# Side-chain substitutions in a minibinder directed at streptococcal TrmB

A protein surface that mixes aromatic and aliphatic side chains with basic residues poses a twofold problem: a binder must cover the hydrophobic groups while accommodating the nearby charges. The target here was such a surface on TrmB, the tRNA (guanosine(46)-N7)-methyltransferase of Streptococcus, and the binder had 63 residues. All structures and binding outcomes below were predicted computationally, not measured.

Target sequence: MRVRRRKGAKEHLENNPRYVILKPEEVKGHWQEVFGNDHPIHIEVGSGKGHFITGMAAKNPQINYIGIDIQVSVLSHALDKVLDSQLPNVKLMLADGSSLMHYFADGEIDLLYLNFSDPWPKKRHEKRRLTYKSFLDTYKKILPEKGEIHFKANFKLKLA

Starting binder sequence: QMTPEEREELLDQVPESITAYLDEDSYIVIRYQDNDGEDREDVVDSLEDLFDRLREILEELRQ

The predicted pose of the binder on its target:
């Protein structure tokens, strides 16, 4: 998939701190304060242009959502969707999915969605095999005991 | 190598009787019943292999 550059995308994110968390490492363990409530927190890793997360947030106002993507231009499009709908239960952040322990405390996240639009690391190298397990270990740490990773509403991985 | 669209289409076809969980060592365990009625358990160690194996299982069950 080719990602088109968006001029001014970084400034767009920076100008909207109501929805965009620019320093998510400073929020670790305090995400309830950022949302101003104690609702469950669901995250989407690889949120893309925000189709899924904005749809879910509109349907479920009693759940807080965090959309996570590494690409500035892509996340700026997600911001447009959030702004258009004025979704009070959505936050956006730039992050690499491998670094989630820096942004979320143990068990702070109630549900994780994995986005299909970004390529996952291939297993052709030993480092990539270890990274796959390292990613899964990270997800287990930020989710509660017996938590879940959802790929779609109809398929999920349960944590043992 | 599946595209994101192909992954989504695959998951729409996966019945509730095929389940998966992440074990204590972070291996993915896939459980399903084959066409002979035997319970099967496959172990993979990556998300890419999960999707590849799900595809293979669906093809097997279509026989």
């Amino acid at each position: 998939m080719r990602v088109r550059r968006r001029k001014g995308a970084k400034e767009h994110l920076e100008n909207n701190p109501r929805y965009v968390i620019l320093k998510p490492e400073e929020v670790k363990g305090h995400w309830q304060e950022v949302f101003g409530n104690d609702h469950p927190i669901h995250i989407e890793v690889g949120s893309g242009k925000g189709h899924f997360i904005t749809g879910m947030a509109a349907k479920n106002p009693q759940i807080n959502y965090i959309g996570i993507d590494i690409q500035v231009s892509v996340l700026s499009h997600a911001l447009d969707k959030v702004l258009d709908s004025q979704l009070p239960n959505v936050k956006l952040m730039l992050a690499d999915g491998s670094s989630l322990m820096h942004y979320f405390a143990d068990g702070e996240i109630d549900l994780l969605y994995l986005n299909f639009s970004d390529p996952w690391p291939k297993k052709r190298h030993e480092k990539r095999r270890l990274t796959y397990k390292s990613f899964l270990d990270t997800y287990k740490k930020i989710l509660p005991e017996k938590g879940e990773i959802h790929f779609k509403a109809n398929f999920k991985l349960k944590l043992a | 190598q599946m595209t994101p669209e192909e992954r989504e289409e695959l998951l729409d076809q996966v019945p509730e009787s095929i389940t998966a969980y992440l074990d204590e060592d972070s291996y993915i365990v896939i459980r399903y019943q084959d066409n002979d009625g035997e319970d099967r358990e496959d172990v993979v160690d990556s998300l890419e292999d999960l999707f590849d194996r799900l595809r293979e299982i669906l093809e097997e069950l279509r026989q």

In the starting model, the binder's first strand paired with the backbone of target K158 and A160, while its two helices faced target F116, W120, F151 and F155. Each candidate was made from, and compared with, the best design so far, termed the template.

## Candidate 1

Bearing E8F, L11Q, I28P and E48L, the binder was predicted to bind less strongly. No reliable complex emerged. In the template, binder E8 formed a salt bridge with target K152, and L11 lay against target F116 and F155. Removing that charge, making position 11 polar or placing proline in the second strand could each have contributed.

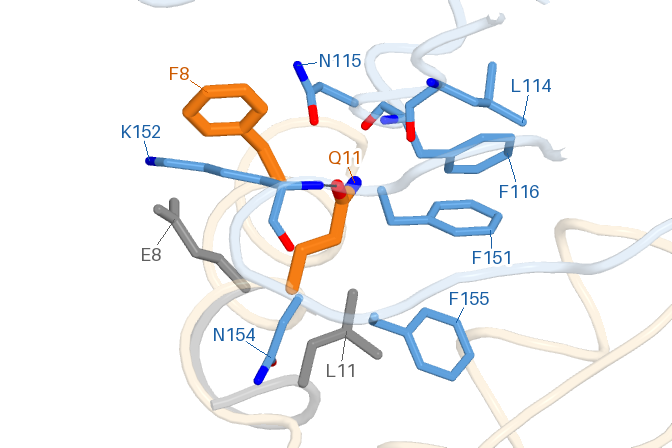
L11Q and E8F near target K152 and F155, with old side chains in gray, new ones in orange and target residues in blue. Only one of the repeated predictions is pictured each time, with dashes for its possible hydrogen bonds; the text follows the consensus of the predictions, so the two can differ.

## Candidate 2

Grafting E24K, E48P and L54I onto the template improved its predicted grip, and all three were carried forward. In the second helix, P48 exchanged the glutamate's hydrogen bond to target Y132 for nonpolar contact with both Y132 and W120. Proline suits the first turn of a helix and rests well against aromatic rings. K24 kept its backbone hydrogen bond to target K140, and I54 still met target F155. P48 was a plausible, though not isolated, source of the gain.

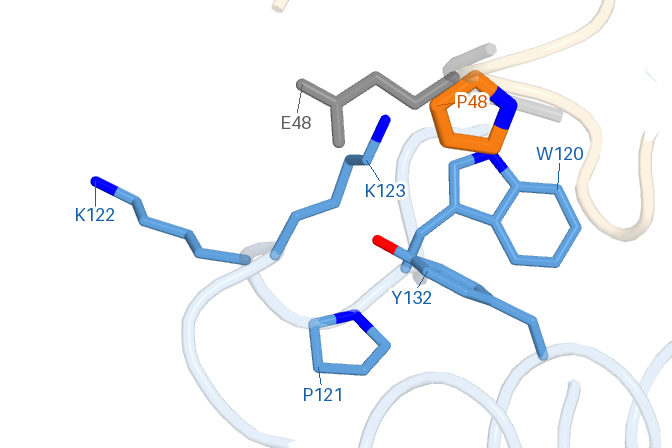
E48P beside target W120 and Y132.

## Candidate 3

The P4F/P48D variant, modelled with the target, was seemingly a weaker binder. Its placement was uncertain. Binder P4, in the first helix, had touched target F116. Aspartate at position 48 would put a charge where proline had met two aromatic rings, although either substitution could have been responsible.

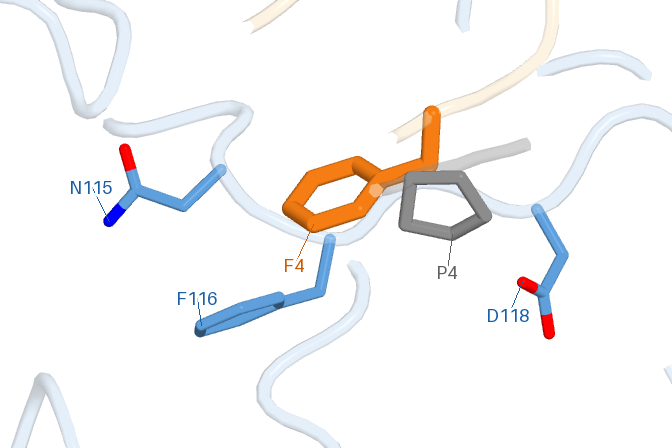
P4F near target N115, F116 and D118.

## Candidate 4

Much weaker binding was expected of the variant carrying L11V, L22F, L47F and F51V. The model found no dependable binding mode. Binder L11, L47 and F51 had all met target F151, while L22 lay among target L136, L157 and L159. All four remained hydrophobic, suggesting that shape mattered as well as hydrophobicity.

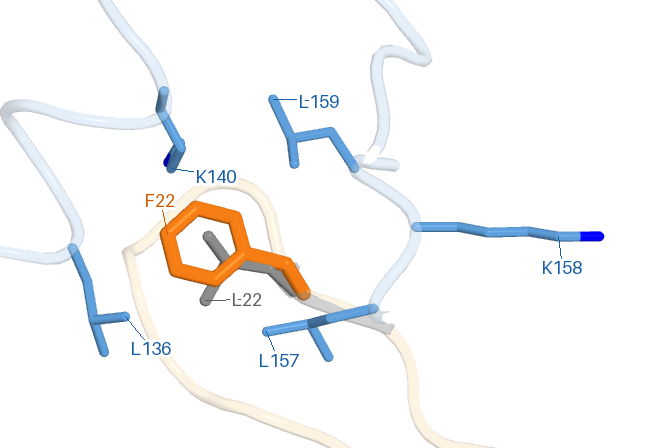
L22F near target L136, L157 and L159, with the variant overlaid on the earlier design's pose.

## Candidate 5

With R7Y, L47I, L50M and D52Y, the binder was predicted to bind more avidly, and this became the template. In the first helix, Y7 traded polar contacts with target N115, S117 and D118 for contact with F116. In the second, I47 left target W120 for L136 while retaining F151, and M50 reached both F151 and F155, where leucine had only grazed F155. Y52 brushed target W120. Fuller coverage of the hydrophobic surface probably explained the collective gain.

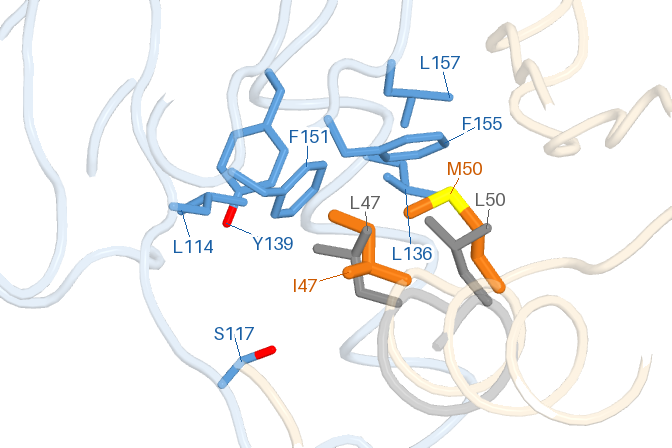
L47I and L50M near target L136, F151 and F155.

## Candidate 6

Bearing Y21E and D23T in its first strand, the binder was predicted to bind more strongly, and both were retained. E21 kept contact with target A160 but lost K158, while T23 only skimmed target K140, to which D23 had made a backbone hydrogen bond. These contacts did not explain the gain, though threonine generally suits strands better than aspartate does.

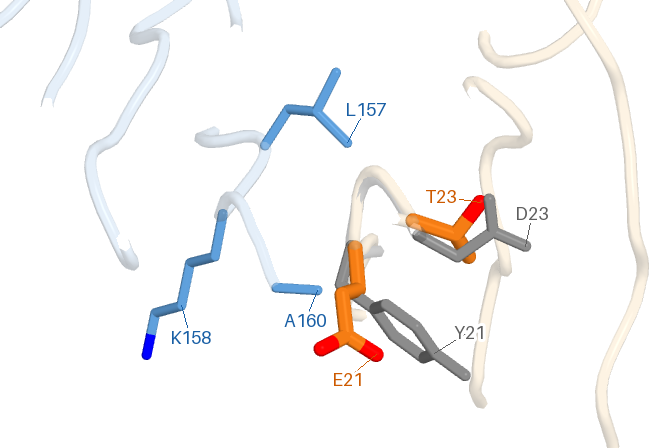
Y21E and D23T near target K158 and A160.

## Candidate 7

Grafting S26W and D45I onto the template greatly loosened its predicted grip. Binder S26, in the second strand, had hydrogen-bonded to target K133, D137 and K140; tryptophan lay against these residues without those bonds. In the loop, I45 still touched target R129 but could not form a salt bridge. Nonpolar contact was apparently a poor replacement at this charged rim.

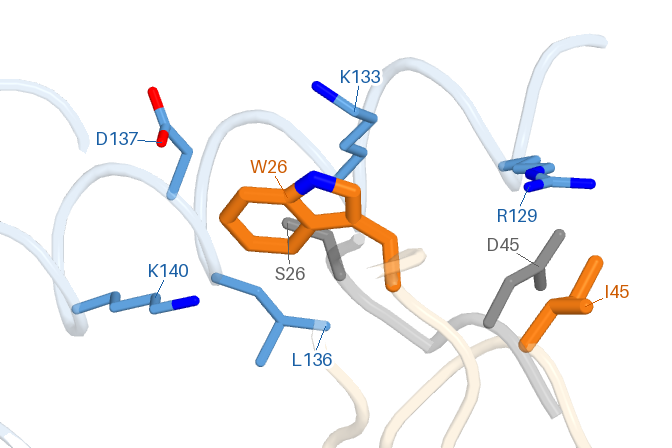
S26W and D45I near target R129, K133, D137 and K140.

## Candidate 8

In the modelled complex, the E8K/T23A variant appeared to be a far weaker binder. Position 23 stayed marginally in contact with target K140 and A160. The clearer change was at binder position 8, where the salt bridge to target K152 disappeared. Charge reversal was the likelier cause, but was not tested alone.

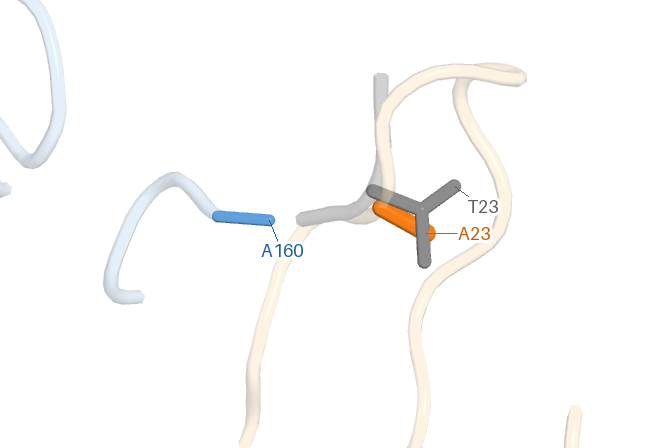
T23A beside target A160.

## Candidate 9

The A20L/L22K variant was expected to bind much more weakly than the template. It could not be positioned reliably. Both binder residues had paired with the target's strand through their backbones, with A20 facing target F155 and L22 facing L136, L157 and L159. Lysine would bring a charge into that leucine cluster, close to target K140.

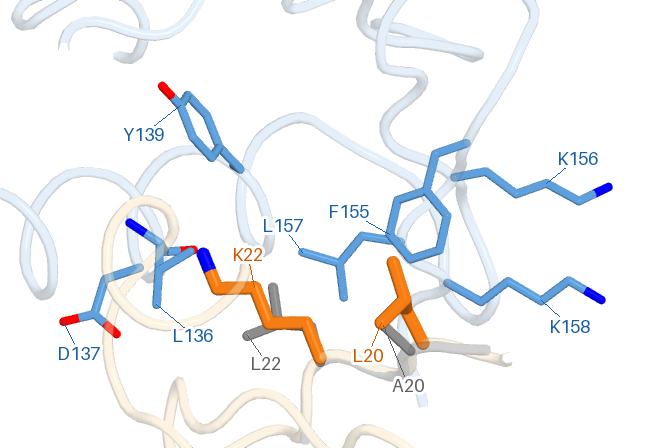
L22K and A20L near target L136, F155 and L157, superimposed on the earlier design's pose.

## Candidate 10

With L22K and S46P, the binder was predicted to bind far less avidly. Its orientation remained unresolved. Binder S46 had touched target Y132 just before the second helix, where proline might distort the loop. A second loss with L22K strengthened the case against a charge there.

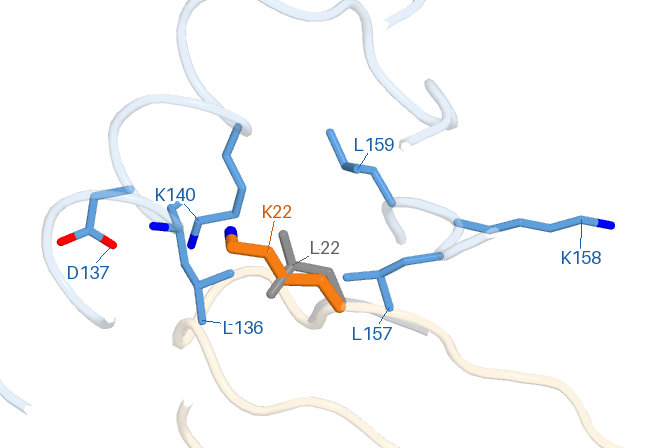
L22K near target L136, K140 and L159, with the variant placed on the earlier design's pose.

## Candidate 11

Bearing A20I and I47A, the binder was computed to bind much less strongly. No trustworthy complex was obtained. Alanine at position 47 would largely vacate the contact with target L136 and F151, while branched isoleucine at position 20 might crowd the paired strands near target F155.

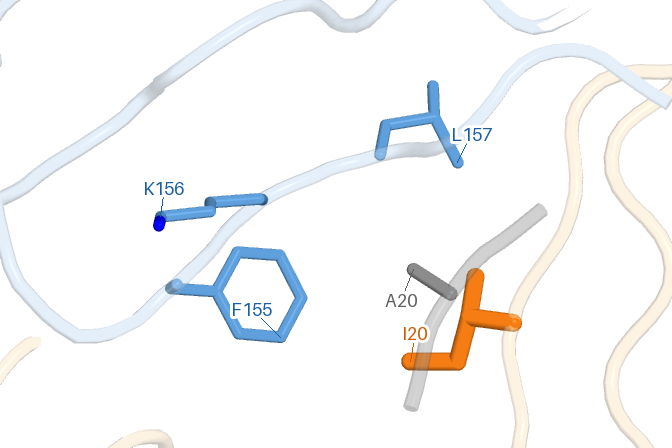
A20I beside target F155, K156 and L157.

## Candidate 12

Introducing L11E, A20L and Y52R sharply weakened the template's predicted grip. Binder L20 kept the backbone pairing with target K158 and reached L157, so a larger residue could fit there. R52, like tyrosine, only brushed target W120. E11, however, lay against target F151 and F155, and burying its carboxylate was a plausible cost.

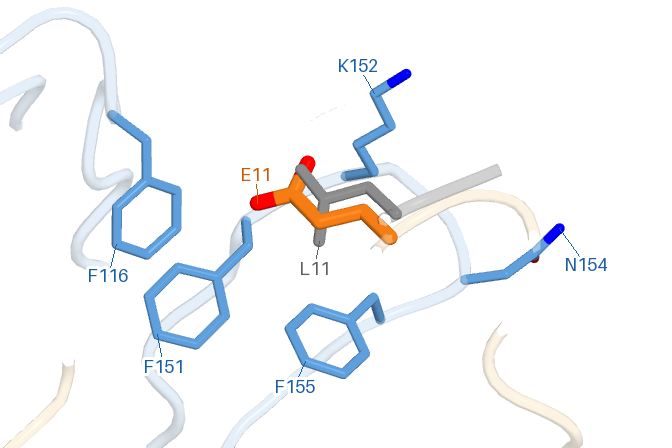
L11E near target F151, K152 and F155.

## Candidate 13

Modelled against the target, the Y7V/A20I variant was seemingly a far weaker binder. The prediction did not settle on an arrangement. Valine would offer target F116 less surface than binder Y7 had. Enlarging A20 again accompanied a loss, though always alongside other substitutions.

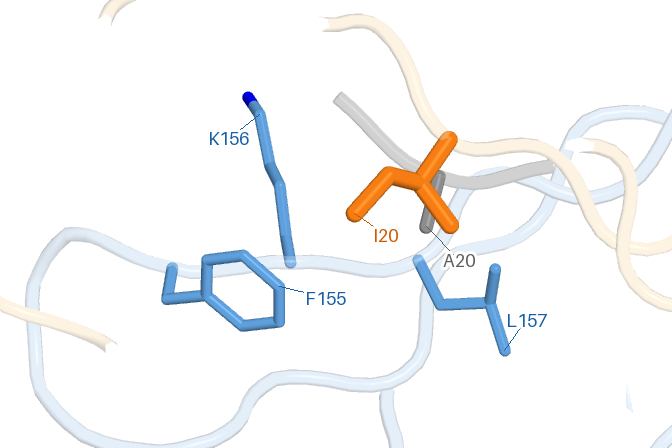
A20I next to target F155 and L157.

## Candidate 14

Stronger binding was expected of the L10I/V14I variant, which became the template. Binder position 10, in the first helix, made no persistent target contact before or after. Loop residue I14 met target F155 as valine had. Its extra carbon may have improved the fit, but the contacts revealed no clear cause.

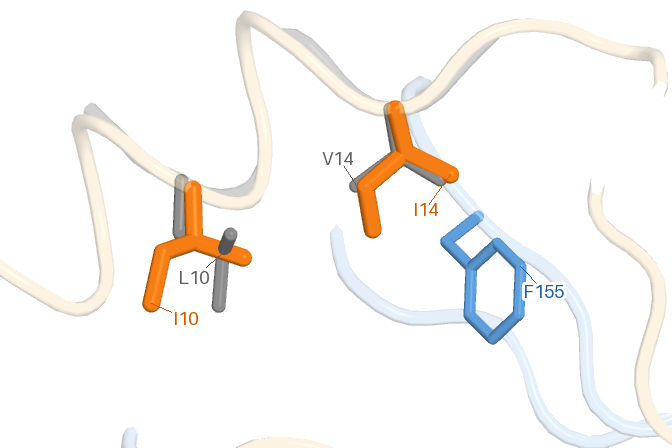
V14I and L10I with target F155.

## Candidate 15

With L11D and P48W, the binder was predicted to bind much less avidly. It shifted on the target. D11 lost the leucine's contacts with target K152 and N154, and the bridge from binder E8 to K152 broke. W48 met target P121 instead of W120 and Y132, suggesting that it was too bulky for the proline's place.

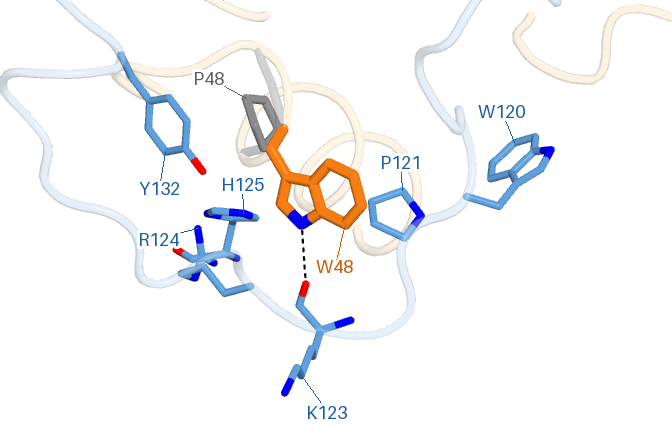
P48W near target W120, P121 and Y132.

## Candidate 16

Bearing M2W and I28A, the binder was predicted to bind far less strongly. Near the N-terminus, W2 kept contact with target W120 and added a backbone hydrogen bond. In the second strand, A28 lost target L136 and scarcely reached L157, while binder T23 and S26 lost hydrogen bonds to target K140. Underfilling at position 28 may have outweighed the new bond.

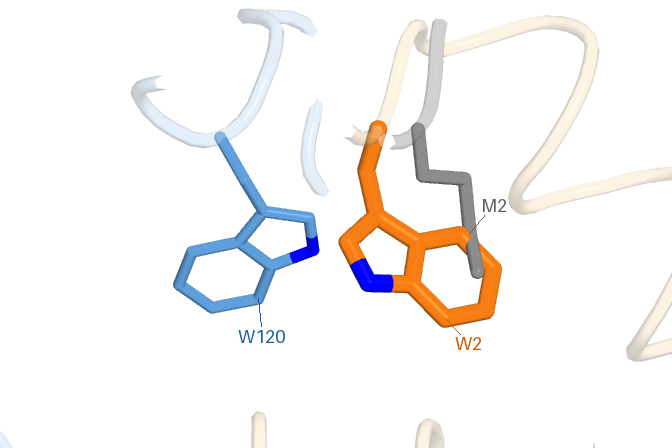
M2W beside target W120.

## Candidate 17

Grafting D12T, I14W and P48Y onto the template markedly loosened its predicted grip. The binding geometry was indeterminate. Binder D12 had only grazed target N154, whereas I14 had rested on F155 and P48 on W120 and Y132. Large aromatics may have overfilled either of the latter sites.

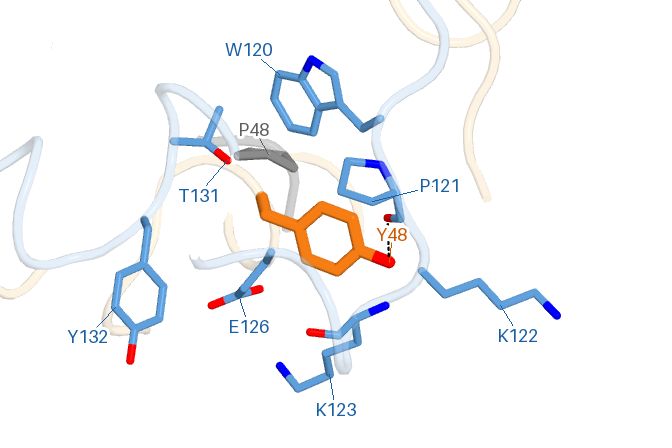
P48Y near target W120, P121 and Y132.

## Candidate 18

The modelled T19I/R55Y variant appeared to be a much weaker binder. In the first strand, position 19 lost a faint contact with target F155; position 55, in the second helix, had no lasting contact in either form. Binder T23 lost its backbone hydrogen bond to target K140, but these small changes hardly explained so large a decline.

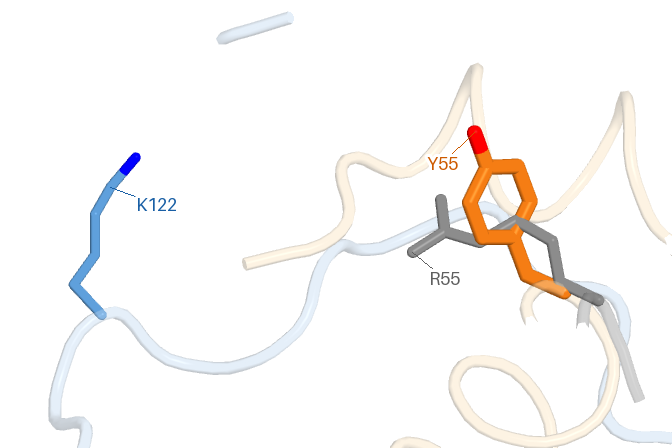
R55Y with target K122.

## Candidate 19

The Y27F/F51E variant was expected to show far weaker binding than the template. No credible placement was found. Binder Y27 had only a glancing contact with target K133, whereas F51 lay against F151 and F155. A carboxylate in place of that ring was the more probable liability.

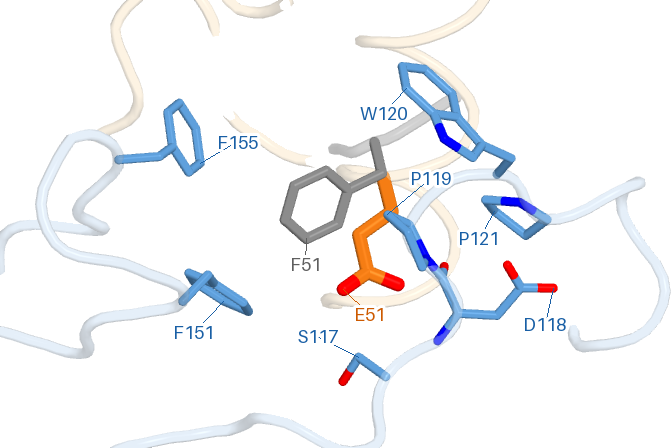
F51E near target W120, F151 and F155.

## Final design and preferences of the target

Candidate 14 was the best design overall, with a confidently modelled interface and far better predicted binding than the start. It carried R7Y, L10I, V14I, Y21E, D23T, E24K, L47I, E48P, L50M, D52Y and L54I.

Final binder sequence: QMTPEEYEEILDQIPESITAELTKDSYIVIRYQDNDGEDREDVVDSIPDMFYRIREILEELRQ

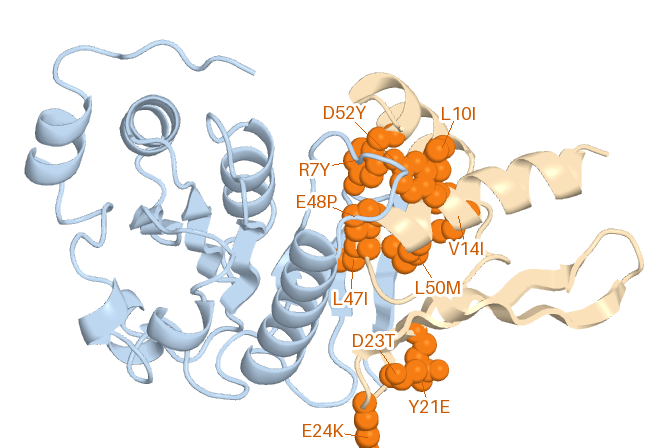
The whole final complex, with the target in pale blue, the binder in pale orange and side chains differing from the start as orange spheres.

Because substitutions were always combined, preferences at single positions remained inferences. The predictions favored a binder strand paired with target K158 and A160, with a small A20 and an aliphatic L22. Binder L22, I28 and I47 covered target L136, and I14, I47, M50, F51 and I54 enclosed the F151/F155 patch. Compact P48 suited target W120 and Y132, with Y52 also meeting W120. In the first helix, Y7 lay by target S117 and L11 by K152 and N154.

At the rim, the predictions favored polar partners: acidic E8 for target K152, acidic D45 and D49 for R129, and a small hydrogen-bonding S26 for K133, D137 and K140. They argued against charges at binder positions 11, 22 and 51, truncation at 28 and 47, added bulk at 20 and 48, and trading the rim's salt bridges and hydrogen bonds for hydrophobic contact.